# Substitutions in an antibody Fv against a Sphaerobacter SnoaL-like protein

The surface considered here, on a SnoaL-like domain-containing protein from Sphaerobacter, combines proline-rich loops with neighbouring strands and part of a helix. Where the antibody Fv covers it, aliphatic and aromatic side chains are interspersed with polar ones, including arginines. All structures are computer-generated, and all effects on binding are predicted from them rather than measured.

Target sequence: MAAIDLAREYISRVNGRDGSGAAALFAQDGEIIAPVGRVYRGWDAIAAFIEAAPPATTAQIAERTMGTHRVVLHGVVQTPRFAPAQIEWIFDVDGDRIRRLTINHLRD

Starting Fv: VH: EVQLVQSGAEVKKPGSSVKVSCKASGGSLISSDTNWVRQAPGQGLEWMGGILVVFDITNYAQKFQGRVTITADESTSTAYMELSSLRSEDTAVYFCARGTEKNLNALDIWGQGTMVTVSS VL: QSVLTQPPSASGTPGLRVTISCSGSSSIIGDNDVNWYQHLPGTAPKLLIHSNNKRPSGVPDRFSGSKSGTSASLAISGLQSEDEADYYCAALDSKTSGEVFGGGTKLTVL

The two are predicted to dock like this:
Amino acid sequence: MAAIDLAREYISRVNGRDGSGAAALFAQDGEIIAPVGRVYRGWDAIAAFIEAAPPATTAQIAERTMGTHRVVLHGVVQTPRFAPAQIEWIFDVDGDRIRRLTINHLRD
Amino acid sequence: EVQLVQSGAEVKKPGSSVKVSCKASGGSLISSDTNWVRQAPGQGLEWMGGILVVFDITNYAQKFQGRVTITADESTSTAYMELSSLRSEDTAVYFCARGTEKNLNALDIWGQGTMVTVSS
Amino acid sequence: QSVLTQPPSASGTPGLRVTISCSGSSSIIGDNDVNWYQHLPGTAPKLLIHSNNKRPSGVPDRFSGSKSGTSASLAISGLQSEDEADYYCAALDSKTSGEVFGGGTKLTVL
Repeated sequence: MAAIDLAREYISRVNGRDGSGAAALFAQDGEIIAPVGRVYRGWDAIAAFIEAAPPATTAQIAERTMGTHRVVLHGVVQTPRFAPAQIEWIFDVDGDRIRRLTINHLRD
Repeated sequence: EVQLVQSGAEVKKPGSSVKVSCKASGGSLISSDTNWVRQAPGQGLEWMGGILVVFDITNYAQKFQGRVTITADESTSTAYMELSSLRSEDTAVYFCARGTEKNLNALDIWGQGTMVTVSS
Repeated sequence: QSVLTQPPSASGTPGLRVTISCSGSSSIIGDNDVNWYQHLPGTAPKLLIHSNNKRPSGVPDRFSGSKSGTSASLAISGLQSEDEADYYCAALDSKTSGEVFGGGTKLTVL
């Protein structure tokens, strides 16, 4: 499974509120680095992070592949009470698993 | 079952600032947004603003833009509201509130309120 | 001068029905769901109705809500003395993404 396919599958499972299914795309010791700098390491922590996050709408995803091991997604997240936010997802892939996902809020 | 516990009452002088805390227990700040609502004596409820911690984004009511700052410390599950340049009309009970995982459009869980008195 | 208009007071007789109105605009009530809050003096507000007409767990079925056009209504049947409180409608404003509360209605049970 190519790195871009892993990234797309992650977004699909998160939008479907499938936290455990999204976590399974990661290496066992894989990690999410959240916008506030907190690290969620391992399948249980990653699943809990995804399932605890409030529902959001992601649209207009732009995709960039950087070699065979990194994918960057840029999208817009909309939630109640907040202006649309530009979000960056950086997927670092090792084999057929996500090693690290970094989530950034792109402020203007 | 998430509970929101706020810091204690404060007495402040005009022109100073106040920072009220709101700690979530039984849950995490990233599970919902955290909002601040106040009620001045004899007045209704007034939304001041909120923070969505998972994406580090804020929104403030226009009336408070420039005077209010809402922040969060995810490691302690605590949100903060700071109101600067205090005036006597800022005397109010300040509440934090949030939606649940089931409905983010409504404020289902409320803190106990923090009385802030601004007087000379 | 709340953007959501409620009568400042209402009264009802125990056992009977009372309604509380809330008027707004298309960008508020027209576009967005209406929530209702009960506020007893000295306590935190309590969510009574969300999504126009849905009751959270633990709210008695004698509380009901409705929405039509740019207006919403809270109805309380079987009125009890403990229902004496302030009641607020609230909704998002599509123009600001912020929340708006009505001015509140003080309900007296006679």

Residues are numbered sequentially along each chain, not by an antibody convention. Each variant is built on and compared with the best design so far, called the reference. The first reference is the starting Fv, which cannot be placed on the target with confidence.

(1) Phenylalanine in place of light Leu92, in CDR-L3, is predicted to hurt binding. The substitution exchanges a branched aliphatic side chain for a larger aromatic one. Neither design has a reliable placement, so contacts cannot explain the decline, and the starting Fv remains the reference.

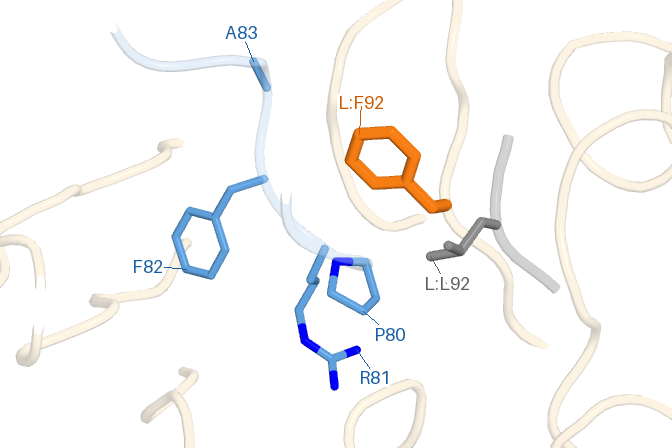
Phenylalanine (orange) in place of light Leu92 (gray), with target Pro80, Arg81, Phe82 and Ala83 (blue). Only one of the repeated predictions is pictured each time, with dashes for its possible hydrogen bonds; the text goes by what most predictions agree on, which may be fewer bonds.

(2) Glycine, valine and tyrosine in place of heavy Asp56, Thr58 and Asn59, respectively, are expected to make the Fv inferior to the reference. Together they remove a charge and small polar groups from CDR-H2. The binding geometry stays uncertain, and the loss cannot be assigned to any one substitution. None is kept.

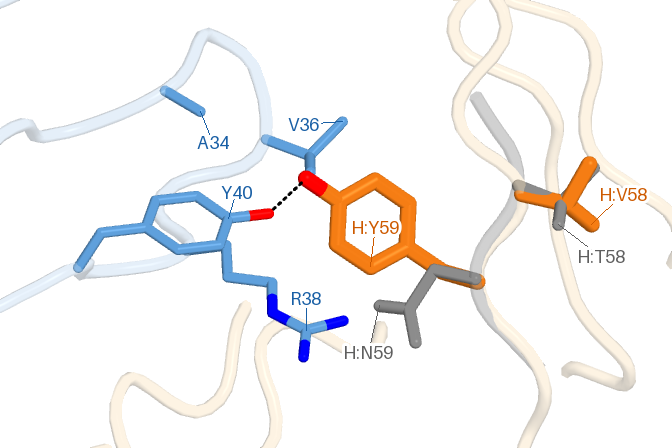
Tyrosine and valine in place of heavy Asn59 and Thr58, with the earlier Fv overlaid on the new pose beside target Ala34, Val36, Arg38 and Tyr40.

(3) Swapped into the reference, isoleucine in place of light Leu92 boosts predicted binding. The Fv now takes a credible position, with this CDR-L3 residue against Pro80 and Arg81 in a target loop. Leucine, phenylalanine and isoleucine are all hydrophobic, so the advantage probably lies in shape: only isoleucine branches next to the backbone, which may suit the proline ring and the arginine's aliphatic stem. This variant becomes the reference.

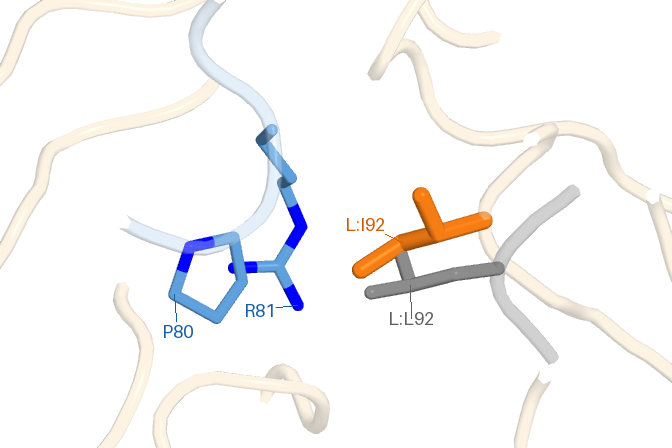
Isoleucine in place of light Leu92, with target Pro80 and Arg81.

(4) Versus the reference, the variant with tyrosine in place of heavy Phe55 is predicted to be the stronger binder. The CDR-H2 phenylalanine rests on target Val77 and Ile103, whereas tyrosine rests on Val77 and Ile87, both in strands. The ring may sit better on this hydrophobic patch in its new position, although no hydrogen bond is evident for the added hydroxyl. Tyrosine is carried forward.

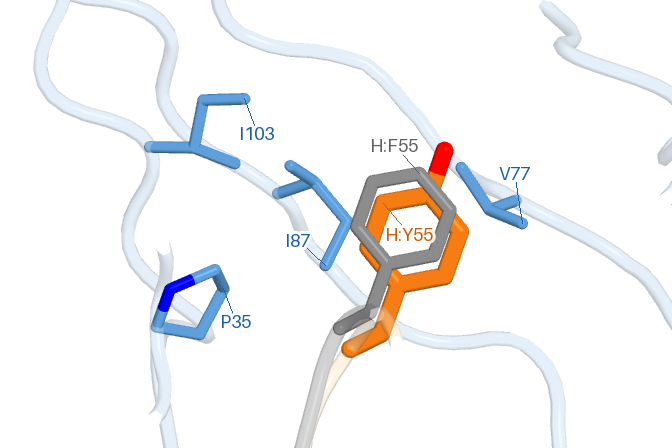
Tyrosine in place of heavy Phe55, with target Pro35, Val77, Ile87 and Ile103.

(5) Serine in place of heavy Gly99, alanine in place of heavy Asp108 and tyrosine in place of light Ser97 are modelled together and appear to enhance binding. In CDR-H3, position 99 only grazes target Arg81 before and after, and position 108 has no lasting target contact in either form. In CDR-L3, serine touches target Phe82 and shares a backbone-to-backbone hydrogen bond with Arg81. Tyrosine gives up that bond but lies along target Arg81, Phe82, Ala83 and Pro84. Broader coverage of the loop is a plausible cause of the gain, but no variant isolates it. All three substitutions enter the reference.

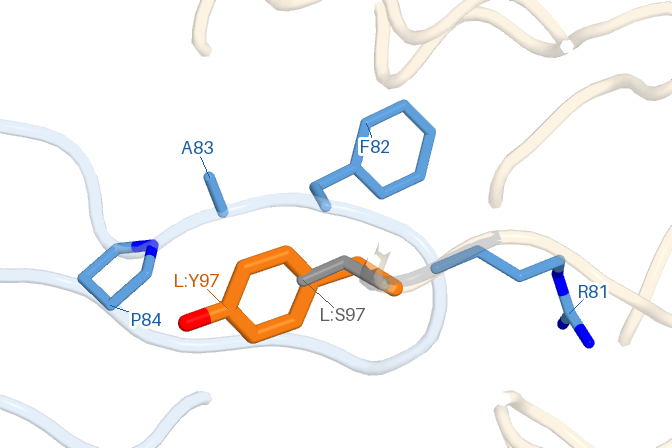
Tyrosine in place of light Ser97, with target Arg81, Phe82, Ala83 and Pro84.

(6) Binding is computed for tyrosine in place of light Glu99, which hurts it severely. This CDR-L3 glutamate forms a salt bridge with target Arg81, and with tyrosine the Fv no longer has a dependable placement. A bulky neutral ring apparently cannot stand in for the carboxylate, so glutamate stays.

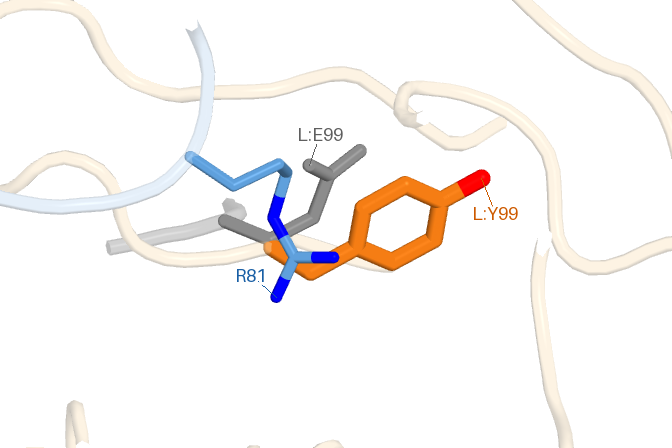
Tyrosine in place of light Glu99, with target Arg81.

(7) In terms of predicted binding, arginine in place of light Glu99 makes the Fv far inferior to the reference. A positive charge replaces a salt-bridge partner of target Arg81, and the placement again becomes uncertain. Repulsion may contribute, but because neutral tyrosine also fares badly, loss of the acid is the simpler explanation for both. The reference is unchanged.

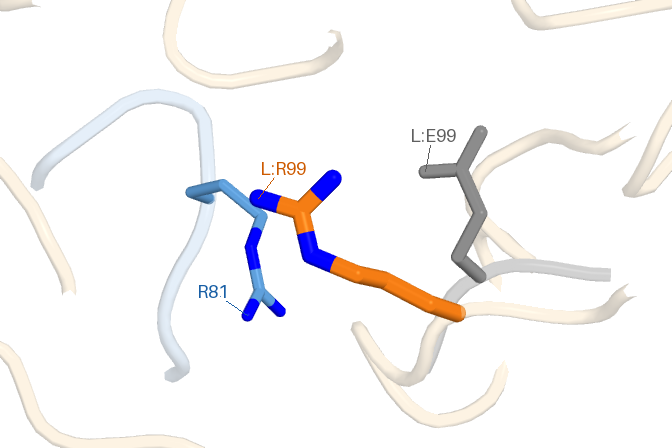
Arginine in place of light Glu99, with target Arg81.

(8) Introduced alone, valine in place of heavy Thr58 leaves predicted binding about the same. These similarly shaped side chains both merely brush target Phe82 from CDR-H2, so the threonine hydroxyl seems to matter little. This hints that the other substitutions account for the decline in variant 2, although that variant has a different background. Threonine is retained.

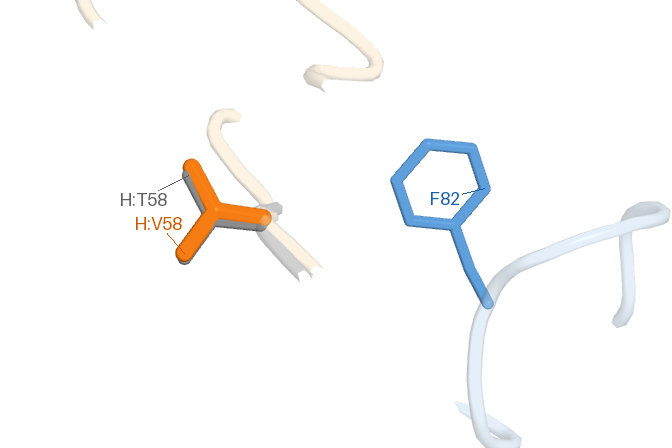
Valine in place of heavy Thr58, with target Phe82.

(9) Against the reference, the variant with glutamate in place of heavy Tyr55 is expected to be much the weaker binder. Contact with target Val77 and Ile87 gives way to hydrogen bonding with target His105, partly through the backbone. The surroundings shift too: heavy Leu52 gains target Pro54 and heavy Leu104 gains target Pro55, while heavy Ile30 leaves target Phe49, heavy Val54 leaves target Pro54, and heavy Asp56 loses its salt bridge with target Arg107. The new contacts apparently cannot repay these losses and the uncovering of the hydrophobic patch. Tyrosine stays.

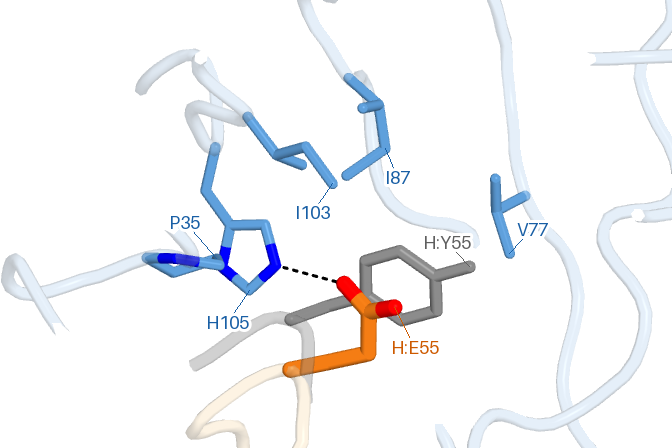
Glutamate in place of heavy Tyr55, with target Pro35, Val77, Ile87, Ile103 and His105.

(10) Modelled here are tyrosine in place of heavy Ile30, arginine in place of heavy Asn35 and methionine in place of light Tyr97, which together appear to impair binding greatly. In the reference CDR-H1, Ile30 lies against Phe49 and Ala52 of the target helix and Asn35 skims target Arg81, while light Tyr97 covers the target loop from Arg81 to Pro84. The variant cannot be positioned reliably. Crowding at the helix, a positive charge near target Arg81 and loss of the light-chain ring are all possible causes that this variant cannot separate. None of the substitutions is adopted.

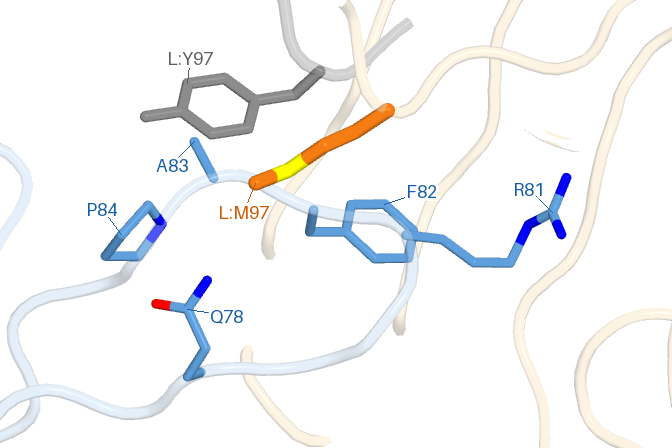
Methionine in place of light Tyr97, with target Gln78, Arg81, Phe82, Ala83 and Pro84.

(11) Glycine in place of heavy Tyr55 is computed to hurt binding. Without a side chain, the position loses target Val77 and Ile87 and makes only glancing contact with Pro35 and His105. Heavy Ile57 also parts from target Ala85, although light Glu99 gains packing against target Arg81. Taken with the phenylalanine and glutamate results, this suggests that the strand patch favors an aromatic cover and tolerates a gap better than a negative charge. The reference keeps tyrosine.

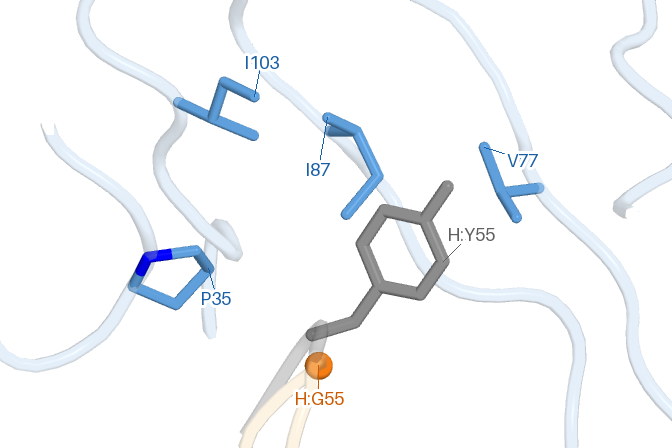
Glycine in place of heavy Tyr55, with target Pro35, Val77, Ile87 and Ile103.

(12) Alanine in place of heavy Glu101, in CDR-H3, is predicted to make the Fv superior to the reference. Glutamate forms a salt bridge with target Arg17, whereas alanine only just reaches target Pro55, so the contacts alone do not explain the gain. One possibility is that this ion pair returns less than it costs to desolvate and immobilize a long, charged side chain. Alanine is carried forward.

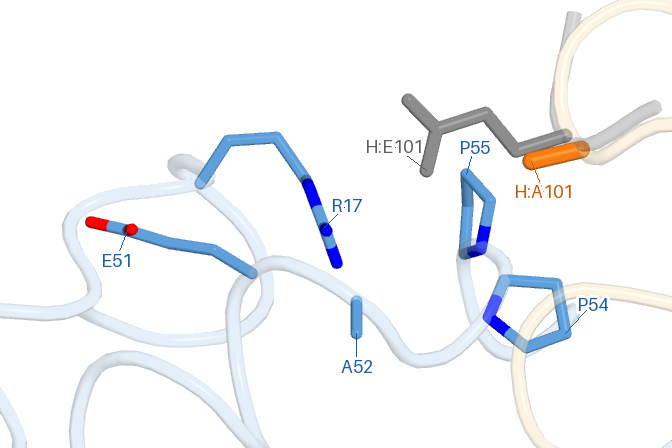
Alanine in place of heavy Glu101, with target Arg17, Glu51, Ala52, Pro54 and Pro55.

(13) Swapped into the reference, proline in place of heavy Leu52 sharply impairs predicted binding. Leucine contacts target Thr79 and Phe82, and proline keeps only Phe82. Heavy Ile30 comes away from target Phe49 and Ala52, and heavy Val54 from target Pro54. In exchange, heavy Tyr55 meets target Pro35 and Pro54, and light Tyr97 forms a backbone-to-backbone hydrogen bond with target Arg81. Such widespread changes suggest that proline's constrained backbone reshapes CDR-H2 and disturbs the fit against the helix. Leucine is retained.

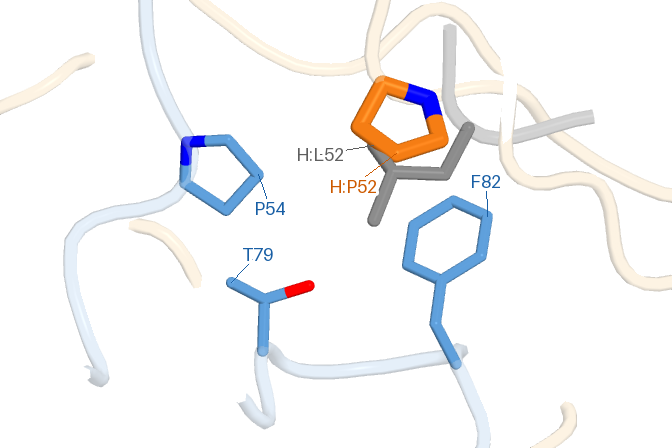
Proline in place of heavy Leu52, with target Pro54, Thr79 and Phe82.

(14) Compared with the reference, the variant with proline in place of heavy Leu104 is predicted to be the weaker binder. From CDR-H3, leucine spans separate target loops, touching Pro54 on one side and Thr79 and Pro80 on the other. Proline preserves only the Pro80 contact and a backbone hydrogen bond to target Arg81. Elsewhere, heavy Ile30 trades target Ala52 for Tyr40, heavy Ser31 gains target Ala52 and Ala53, heavy Asp56 loses target Val36, and light Tyr97 loses its packing with target Arg81. Proline probably lacks the reach to bridge the loops, and it is not kept.

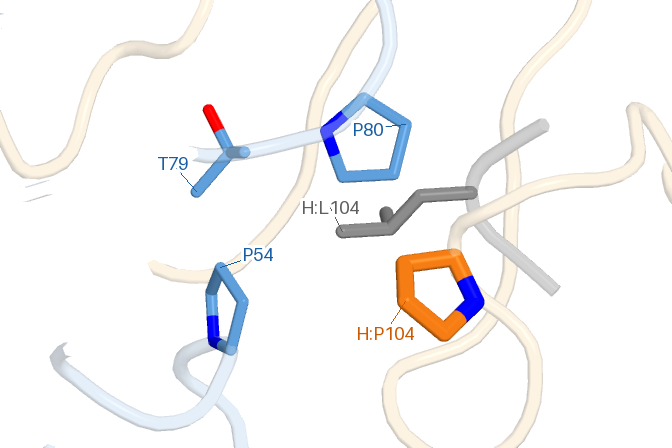
Proline in place of heavy Leu104, with target Pro54, Thr79 and Pro80.

(15) When modelled, lysine in place of heavy Val53 appears to impair binding. This CDR-H2 valine scarcely meets target Val36, while lysine settles against it. Heavy Leu52 also gains target Pro54, and heavy Leu107 gains target Arg81. However, heavy Ile30 loses target Ala52, and light Tyr97 exchanges its packing with target Arg81 for a hydrogen bond between backbones. The contacts give no clear explanation, though placing a charge beside a nonpolar side chain may be costly. Valine stays.

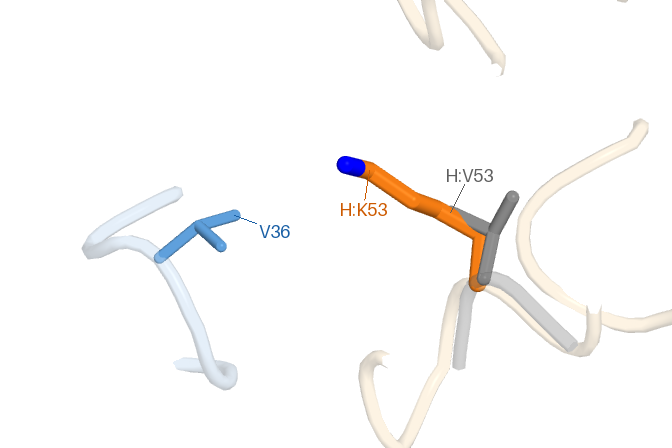
Lysine in place of heavy Val53, with target Val36.

The best design overall is variant 12, which carries heavy Tyr55, Ser99, Ala101 and Ala108 together with light Ile92 and Tyr97. It is predicted to bind far better than the starting Fv, with moderate confidence in the modelled interface.

Final Fv: VH: EVQLVQSGAEVKKPGSSVKVSCKASGGSLISSDTNWVRQAPGQGLEWMGGILVVYDITNYAQKFQGRVTITADESTSTAYMELSSLRSEDTAVYFCARSTAKNLNALAIWGQGTMVTVSS VL: QSVLTQPPSASGTPGLRVTISCSGSSSIIGDNDVNWYQHLPGTAPKLLIHSNNKRPSGVPDRFSGSKSGTSASLAISGLQSEDEADYYCAAIDSKTYGEVFGGGTKLTVL

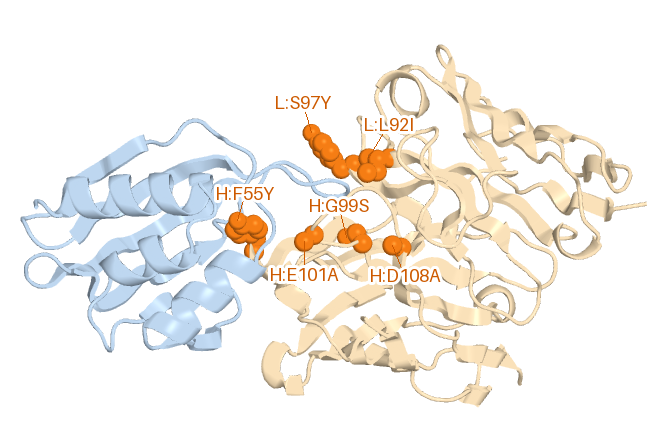
The final complex, with the target in pale blue, the Fv in pale orange and side chains that differ from the start as orange spheres.

The predictions favor a binder that surrounds target Arg81 and its loop with both acidic and nonpolar groups. Light Glu99 and heavy Asp33 form salt bridges with the arginine, heavy Trp47 and the beta-branched light Ile92 lie against it, and heavy Asn59, Leu104 and Asn105 add hydrogen bonds involving backbone atoms. Leucines at heavy 52 and 104 cover neighbouring loop residues, as does light Tyr97, whose benefit is seen only in combination.

Beyond that loop, the models favor an aromatic side chain at heavy 55, preferably tyrosine, over target Val77 and Ile87, and alanine rather than glutamate at heavy 101. Aliphatic heavy Ile30 and Val54 cover the helix at target Phe49, while heavy Asp56 and the framework residue heavy Glu74 pair with target Arg107 and Arg38, respectively, although none of these is varied alone. The predictions argue against removing the acid at light 99, putting glutamate or glycine at heavy 55, introducing proline at heavy 52 or 104, and placing lysine at heavy 53.